# A helical minibinder against a bacterial DUF3052 protein

The target was a bacterial DUF3052 domain-containing protein.

Target sequence: MSDVPSKTVAQKMGIRAGSRAHFVDAPRETLKRMGLPELWIEEELNGGFDYLHLFTWTQNAMMSGFPLLKDHLRRDGMLWVSWPKGGRLGTDLNMKSVIRIGYDYGLVESVCLRVDDVWAGLKFTRPKPGKVYRNSYGTLPDAR

Starting binder sequence: QTLREYFRIFLEYYYAARNPRLPERIMEAYEEFLREVKKAKSAEERRRLLREFRERAKRIRAER

Structure prediction before any mutation:
């Protein structure tokens, strides 16, 4: 008897094989558990990226790191932010504040999921030209 | 920066726990450590608190 394999976290995130990627403060064990496809992982933040992932646990740290990563995000790329779930581990981040900070720096959220037992994850992308966003948590990005 | 190093230390013990209930206990111990280290007034006191957390985490990690 064989079980049907469940989707990995990376599959749920839509991470494509061959993506150019950069990680900030990603725990090794978390990445191991995500089921990542083959990626071009760069240690330095230079040029454009298809997949950026910021692991962070304070608003100040997010506000410092997020705009730097955004500046290296390819037009159709994804910037994921992960923070500790449930207000644990001394975080002052939650879904509302993560969304608000992302809007402040000009990206829009879409998919939220559980990355592992510690980390929530939220997907940010560049706003599409001409699309009207009716998001409820903060000031909408200037993509209209 | 110091919080980033503390967090890396926490993760070392969190992911090494041998029993499914032990990660929560390590997380609770770390949160107590963070509350105490926030009140510390010297680097020496912060080092003492970190040593105490490490010892507590080692004991938890070794439980069945």
């Amino acid at each position: 008897m064989s079980d049907v394999p469940s989707k990995t976290v990376a599959q749920k995130m839509g991470i494509r094989a061959g993506s150019r990627a950069h990680f900030v403060d990603a725990p090794r064990e978390t990445l191991k558990r995500m089921g990542l496809p083959e990626l071009w992982i760069e240690e330095e933040l230079n040029g454009g990226f298809d997949y950026l992932h910021l692991f962070t646990w304070t608003q100040n740290a997010m506000m410092s790191g997020f705009p730097l990563l955004k500046d290296h995000l390819r037009r159709d790329g994804m910037l994921w932010v992960s923070w500790p779930k449930g207000g644990r581990l001394g975080t002052d981040l939650n879904m509302k504040s993560v969304i608000r900070i992302g809007y402040d720096y000009g990206l829009v959220e879409s998919v939220c999921l559980r990355v592992d037992d510690v980390w929530a994850g939220l997907k940010f992308t560049r706003p599409k030209p001409g699309k009207v966003y009716r998001n409820s948590y903060g000031t909408l990005p200037d993509a209209r | 920066q110091t919080l980033r190093e503390y967090f890396r230390i926490f993760l070392e013990y969190y992911y090494a726990a041998r029993n499914p209930r032990l990660p929560e206990r390590i997380m609770e111990a770390y949160e107590e450590f963070l509350r105490e280290v926030k009140k510390a007034k010297s680097a020496e006191e912060r080092r003492r608190l970190l040593r105490e957390f490490r010892e507590r985490a080692k004991r938890i990690r070794a439980e069945r």

All structures and binding outcomes described here were computed predictions, and none was measured.

## Helices 1 and 2 and the binder's periphery

The first variant, Y15L+M27I, scored below the starting design, which remained the reference (the best design so far). Binder Y15, on helix 1, had lain against target E29 and R33 and hydrogen-bonded to target T30 and D116. Binder M27, on helix 2, had rested on target R88 and L89. The variant could not be placed reliably on the target. Leucine lacks tyrosine's hydrogen-bonding hydroxyl, a plausible cost, but either replacement could have been responsible.

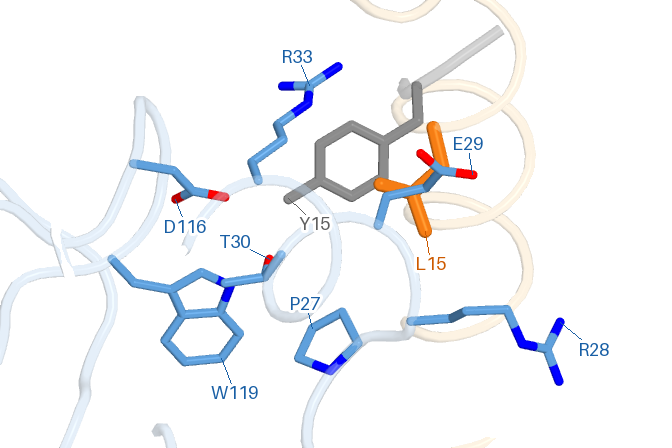
Y15L laid onto the earlier design's pose, with the old side chain gray, the new one orange and target residues, including E29, T30, R33 and D116, blue. These views use one predicted model apiece and draw its polar contacts as dashes; the description keeps to bonds found in a majority of the models.

M27E+L50F scored about level with the reference and was not kept. The new glutamate stayed against target L89 and formed a salt bridge with target R88, while binder Y15 gained a hydrogen bond to target W119. However, binder E24 and E31 lost their salt bridges to that same arginine, suggesting that charge pairs were merely exchanged. Position 50, on helix 3, had no lasting target contact with either side chain.

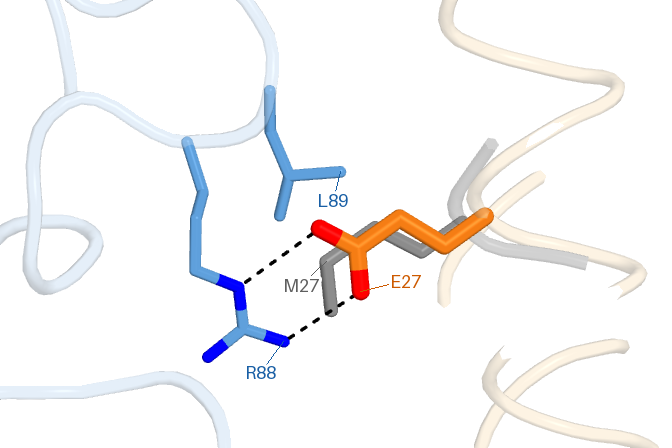
M27E beside target R88 and L89.

With R18K+R61L, the design scored above the reference and took its place. Neither loop position 18 nor helix 3 position 61 engaged the target consistently, before or after, so the contacts did not explain the gain or show which replacement mattered.

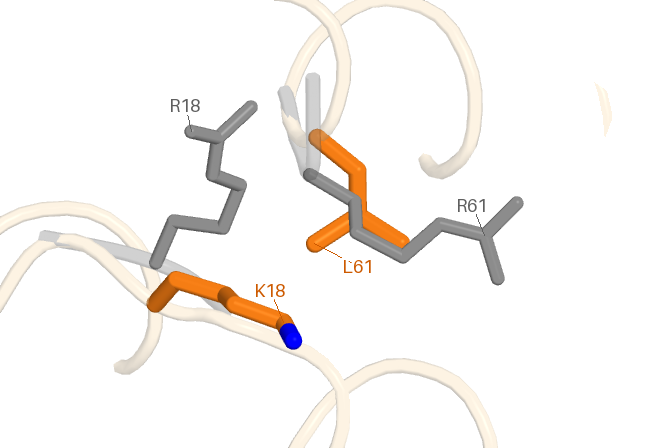
R18K+R61L, with no target residue near enough to draw.

## Around target W57 and L89, and along helix 3

F7W scored below the new reference. Binder F7 had nestled against target W57, L89 and W119, whereas the tryptophan variant yielded no dependable binding arrangement. The larger ring may have crowded the space among these loop residues.

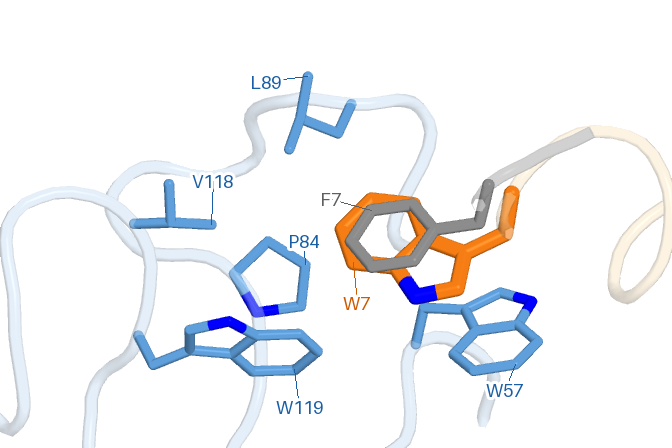
F7W among target W57, P84, L89, V118 and W119.

Reversing a charge on helix 3 with R47E left the score essentially unchanged, and the reference stood. This was consistent with a position where neither side chain had a regular partner on the target.

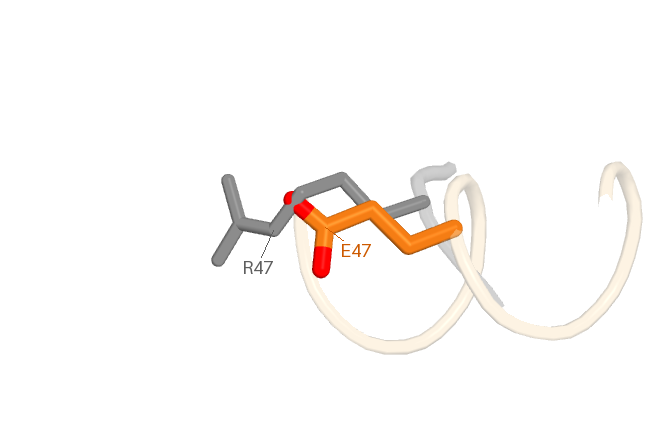
R47E, with no target residue within drawing distance.

The pair F10H+E31K scored far below the reference. Binder F10 had leaned on target L89, while binder E31 had touched target R88 and L89, forming a salt bridge with the first and a hydrogen bond to the backbone of the second. No trustworthy complex emerged for the variant. Histidine is a more polar neighbor for a leucine, and lysine could repel an arginine, but the two effects were not separated.

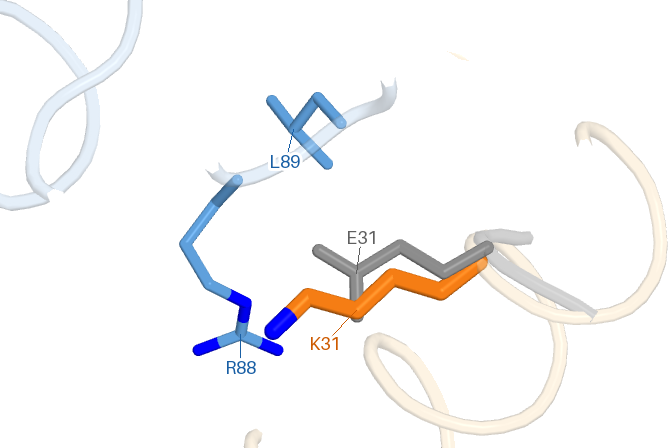
E31K laid onto the earlier design's pose, beside target R88 and L89.

F7N scored far above the reference and was carried forward. Asparagine gave up the phenylalanine's contact with target W119, but stayed against target W57 and L89 and added a hydrogen bond to the L89 backbone. Elsewhere, binder L3 reached target G90, binder L11 met target V118, and binder Y15 hydrogen-bonded to target W119, although binder E31 lost its packing and salt bridge with target R88. A small amide probably suited this site because it could satisfy an exposed loop backbone while letting helix 1 settle more snugly.

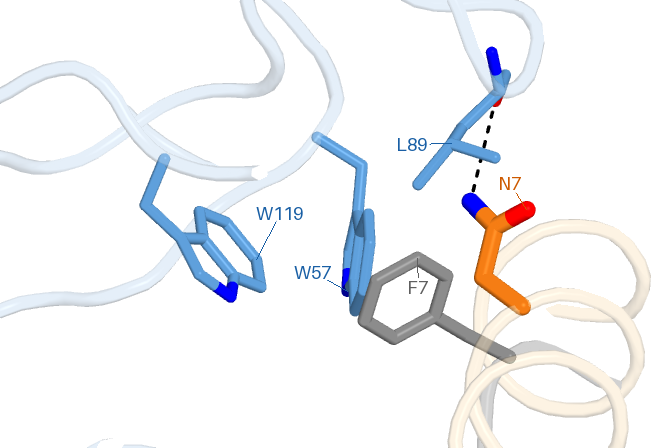
F7N with target W57, L89 and W119.

Made on that design, N7R+M27F scored far below it. The replacements removed the asparagine bonded to the backbone of target L89 and the flexible methionine lying over target R88 and L89, and the binder's placement became uncertain. Added bulk at either position might have disturbed the fit.

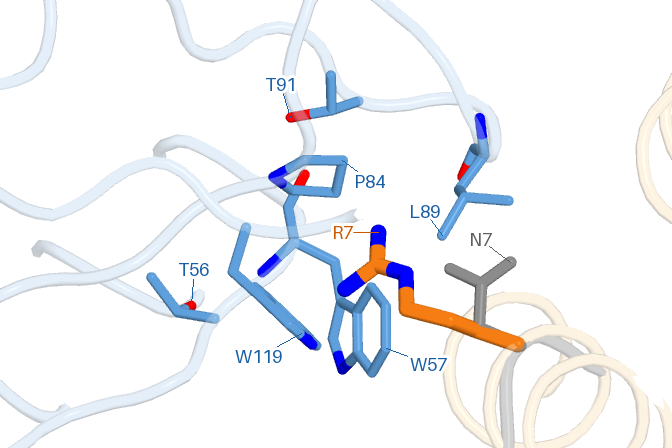
N7R laid onto the earlier design's pose, among target residues including W57, L89 and W119.

On its own, L50F scored above the reference and became the new one. Neither leucine nor phenylalanine held a target contact here, leaving the gain unexplained by the interface. Better packing within the binder was one possibility, though the same replacement had brought no net benefit alongside M27E in the starting design.

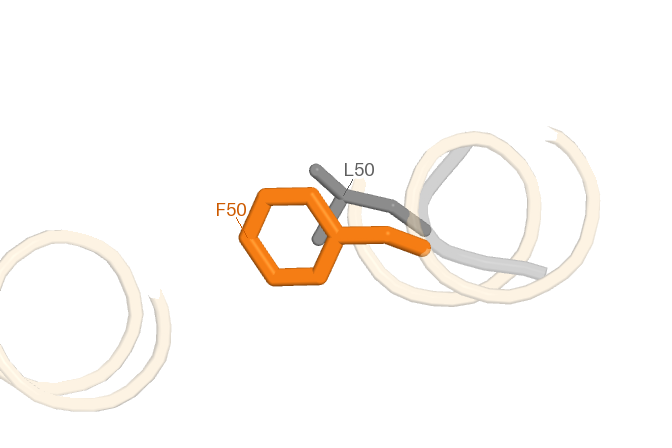
L50F, with no target residue close enough to show.

## Helix 1 over target W57 and V118, and the helices behind it

Y6E scored far below the reference. Position 6 had no persistent target contact in either form, yet binder L3 lost its hold on target G90, and binder R4 and L11 both came away from target W57. The tyrosine may have supported helix 1 in a way that a smaller, charged glutamate could not.

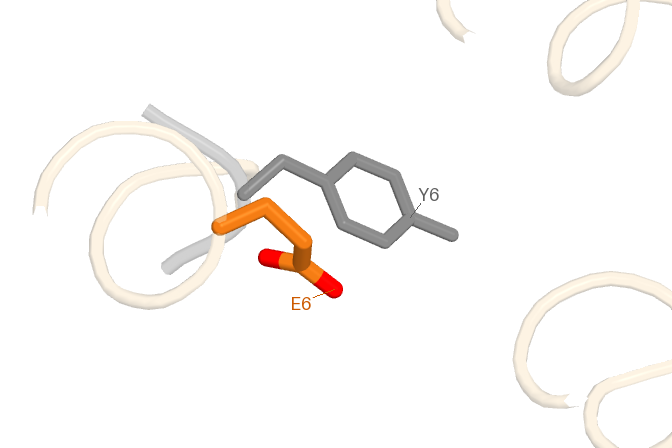
Y6E, with no target residue near enough to appear.

Shortening a side chain with L11A gave a variant that scored far below the reference. Binder L11 had spanned target W57 and V118, whereas alanine kept no stable contact. The binder shifted, and its Y15 lost both its contact with target P27 and its hydrogen bond to target W119. Leucine thus appeared to anchor the helix on this hydrophobic patch.

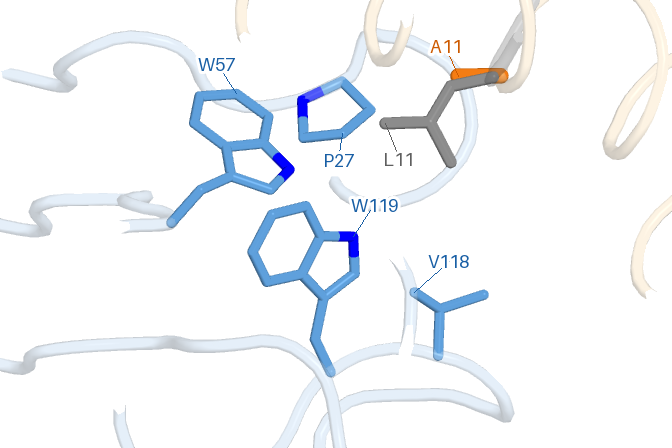
L11A with target P27, W57, V118 and W119.

N7R, this time alone, scored below the reference. Arginine still touched target W57 but did not reproduce asparagine's hydrogen bond to the backbone of target L89. Binder L3, R4 and L11 also parted from target G90, W57 and V118, respectively. New contacts apparently did not compensate: binder L11 met target P27, binder Y15 made a backbone hydrogen bond with target R33, and binder E31 formed a salt bridge with target R88. The steeper fall of N7R+M27F hinted at an added cost from M27F, although the references differed.

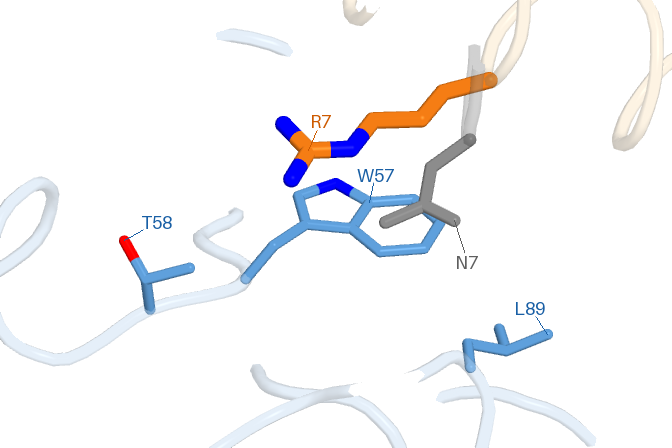
N7R beside target W57, T58 and L89.

V37A+R47E scored on a par with the reference and was set aside. These positions, on helices 2 and 3, formed no sustained contact with the target before or after replacement.

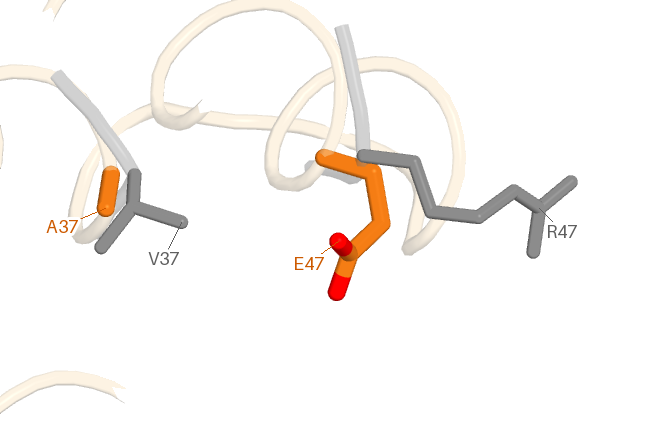
V37A+R47E, with no target residue close enough to draw.

The combination N7R+E12I scored below the reference. As with N7R alone, arginine stayed on target W57 without the backbone hydrogen bond, and binder L3, R4 and L11 lost the same contacts. Binder L11 again met target P27, while binder E31 paired with target R88 and touched target L89. Position 12 had no regular target partner as either residue, so the arginine was the likelier cause.

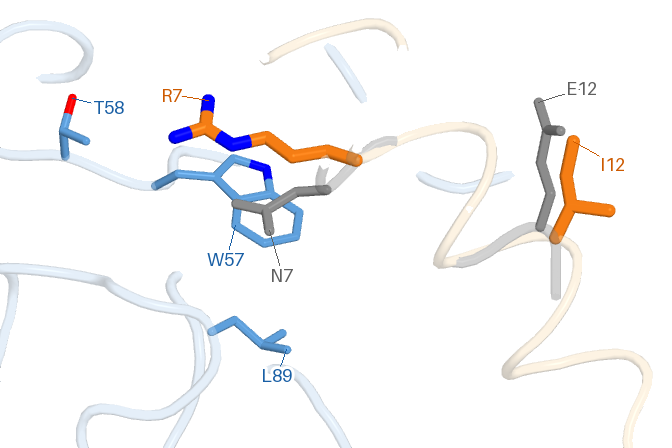
N7R+E12I with target W57, T58 and L89.

For L11P, the score fell far below that of the reference. With the leucine that had covered target W57 and V118 gone, no reliable docking was predicted. Proline lacks leucine's reach, as alanine did, and may also have distorted helix 1 because it cannot donate a backbone hydrogen bond.

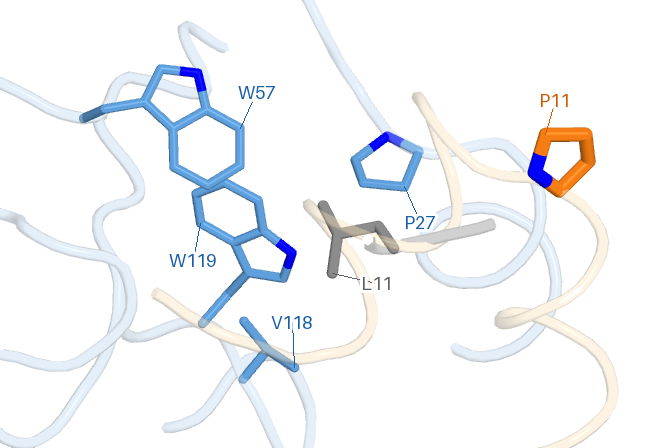
L11P laid onto the earlier design's pose, near target P27, W57, V118 and W119.

## The binder's tail, and helix 2 at the target's R88–G90 loop

R64Q scored much the same as the reference and was not adopted. The binder's last residue had no steady hold on the target as arginine or glutamine, so its charge seemed to matter little.

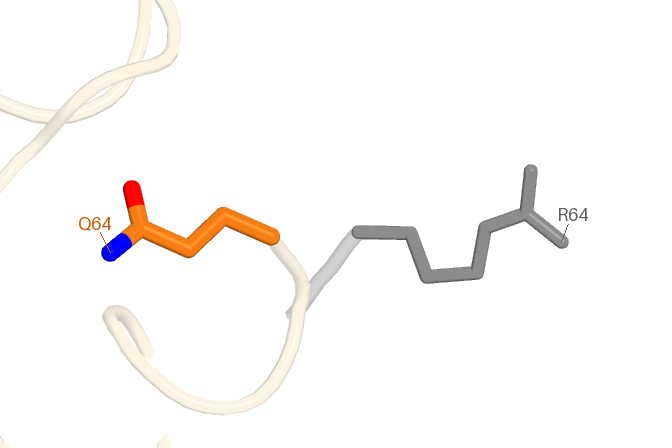
R64Q, with no target residue in drawing range.

The E31L variant scored below the reference. Glutamate had rested against target R88 and hydrogen-bonded to the backbone of target L89, whereas leucine only grazed L89. A hydrocarbon side chain cannot accept that bond, which probably contributed to the loss.

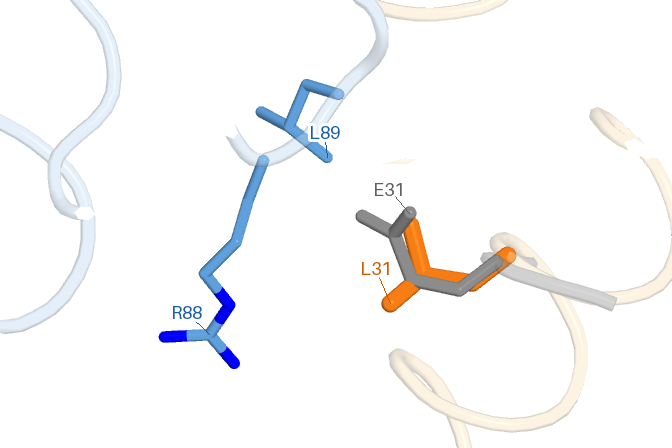
E31L next to target R88 and L89.

One helical turn farther along, L34V scored below the reference. Binder L34 had pressed against target L89, but valine made only a glancing contact with target G90. Though still hydrophobic, it was apparently too short to do the same work.

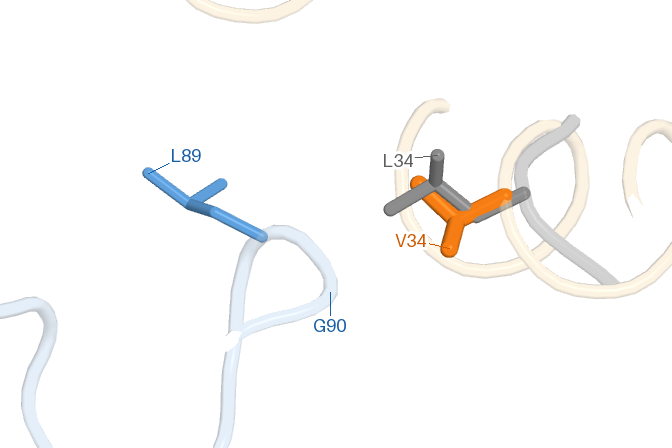
L34V next to target L89 and G90.

## The whole interface

The best design overall carried F7N+R18K+L50F+R61L. It scored far above the starting design, and its interface was predicted with confidence.

Final binder sequence: QTLREYNRIFLEYYYAAKNPRLPERIMEAYEEFLREVKKAKSAEERRRLFREFRERAKRILAER

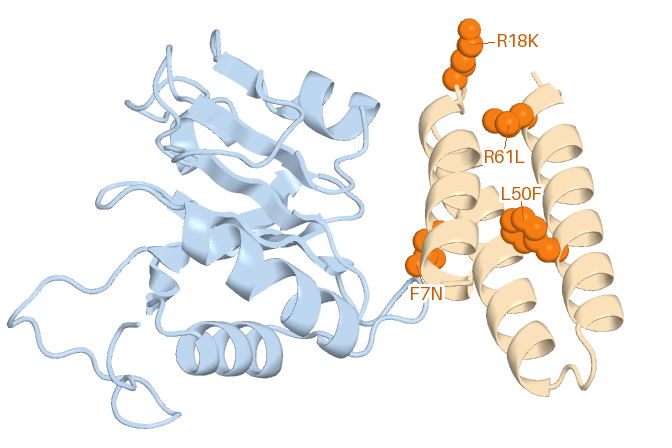
The final complex, with the target pale blue, the binder pale orange and the side chains that differ from the start as orange spheres.

On helix 1, the predictions favored a small hydrogen-bonding asparagine at position 7, against target W57 and the L89 backbone, and a hydrophobic side chain with leucine's reach at position 11, across target W57 and V118. The favored design also kept binder Y15 hydrogen-bonded to target T30, D116 and W119. Binder R4 and R8 formed salt bridges with target D25, and binder L3 and Y14 covered target G90 and V118, though these four positions were never varied.

Around target L89, the predictions favored a hydrophobic cradle of binder F10, M27, Y30 and L34, of which only L34 was tested alone. At its polar edge, binder E31 bonded to the target's loop backbone and binder E24 paired with target R88. Away from the contacts, they favored binder Y6, F50 and the K18 and L61 pair, and were largely indifferent to the replacements tried at 37, 47 and 64.

The changes to avoid, by these predictions, were large side chains at binder position 7, alanine or proline at 11, glutamate at 6, leucine in place of the hydrogen-bonding glutamate at 31, and the shorter valine at 34.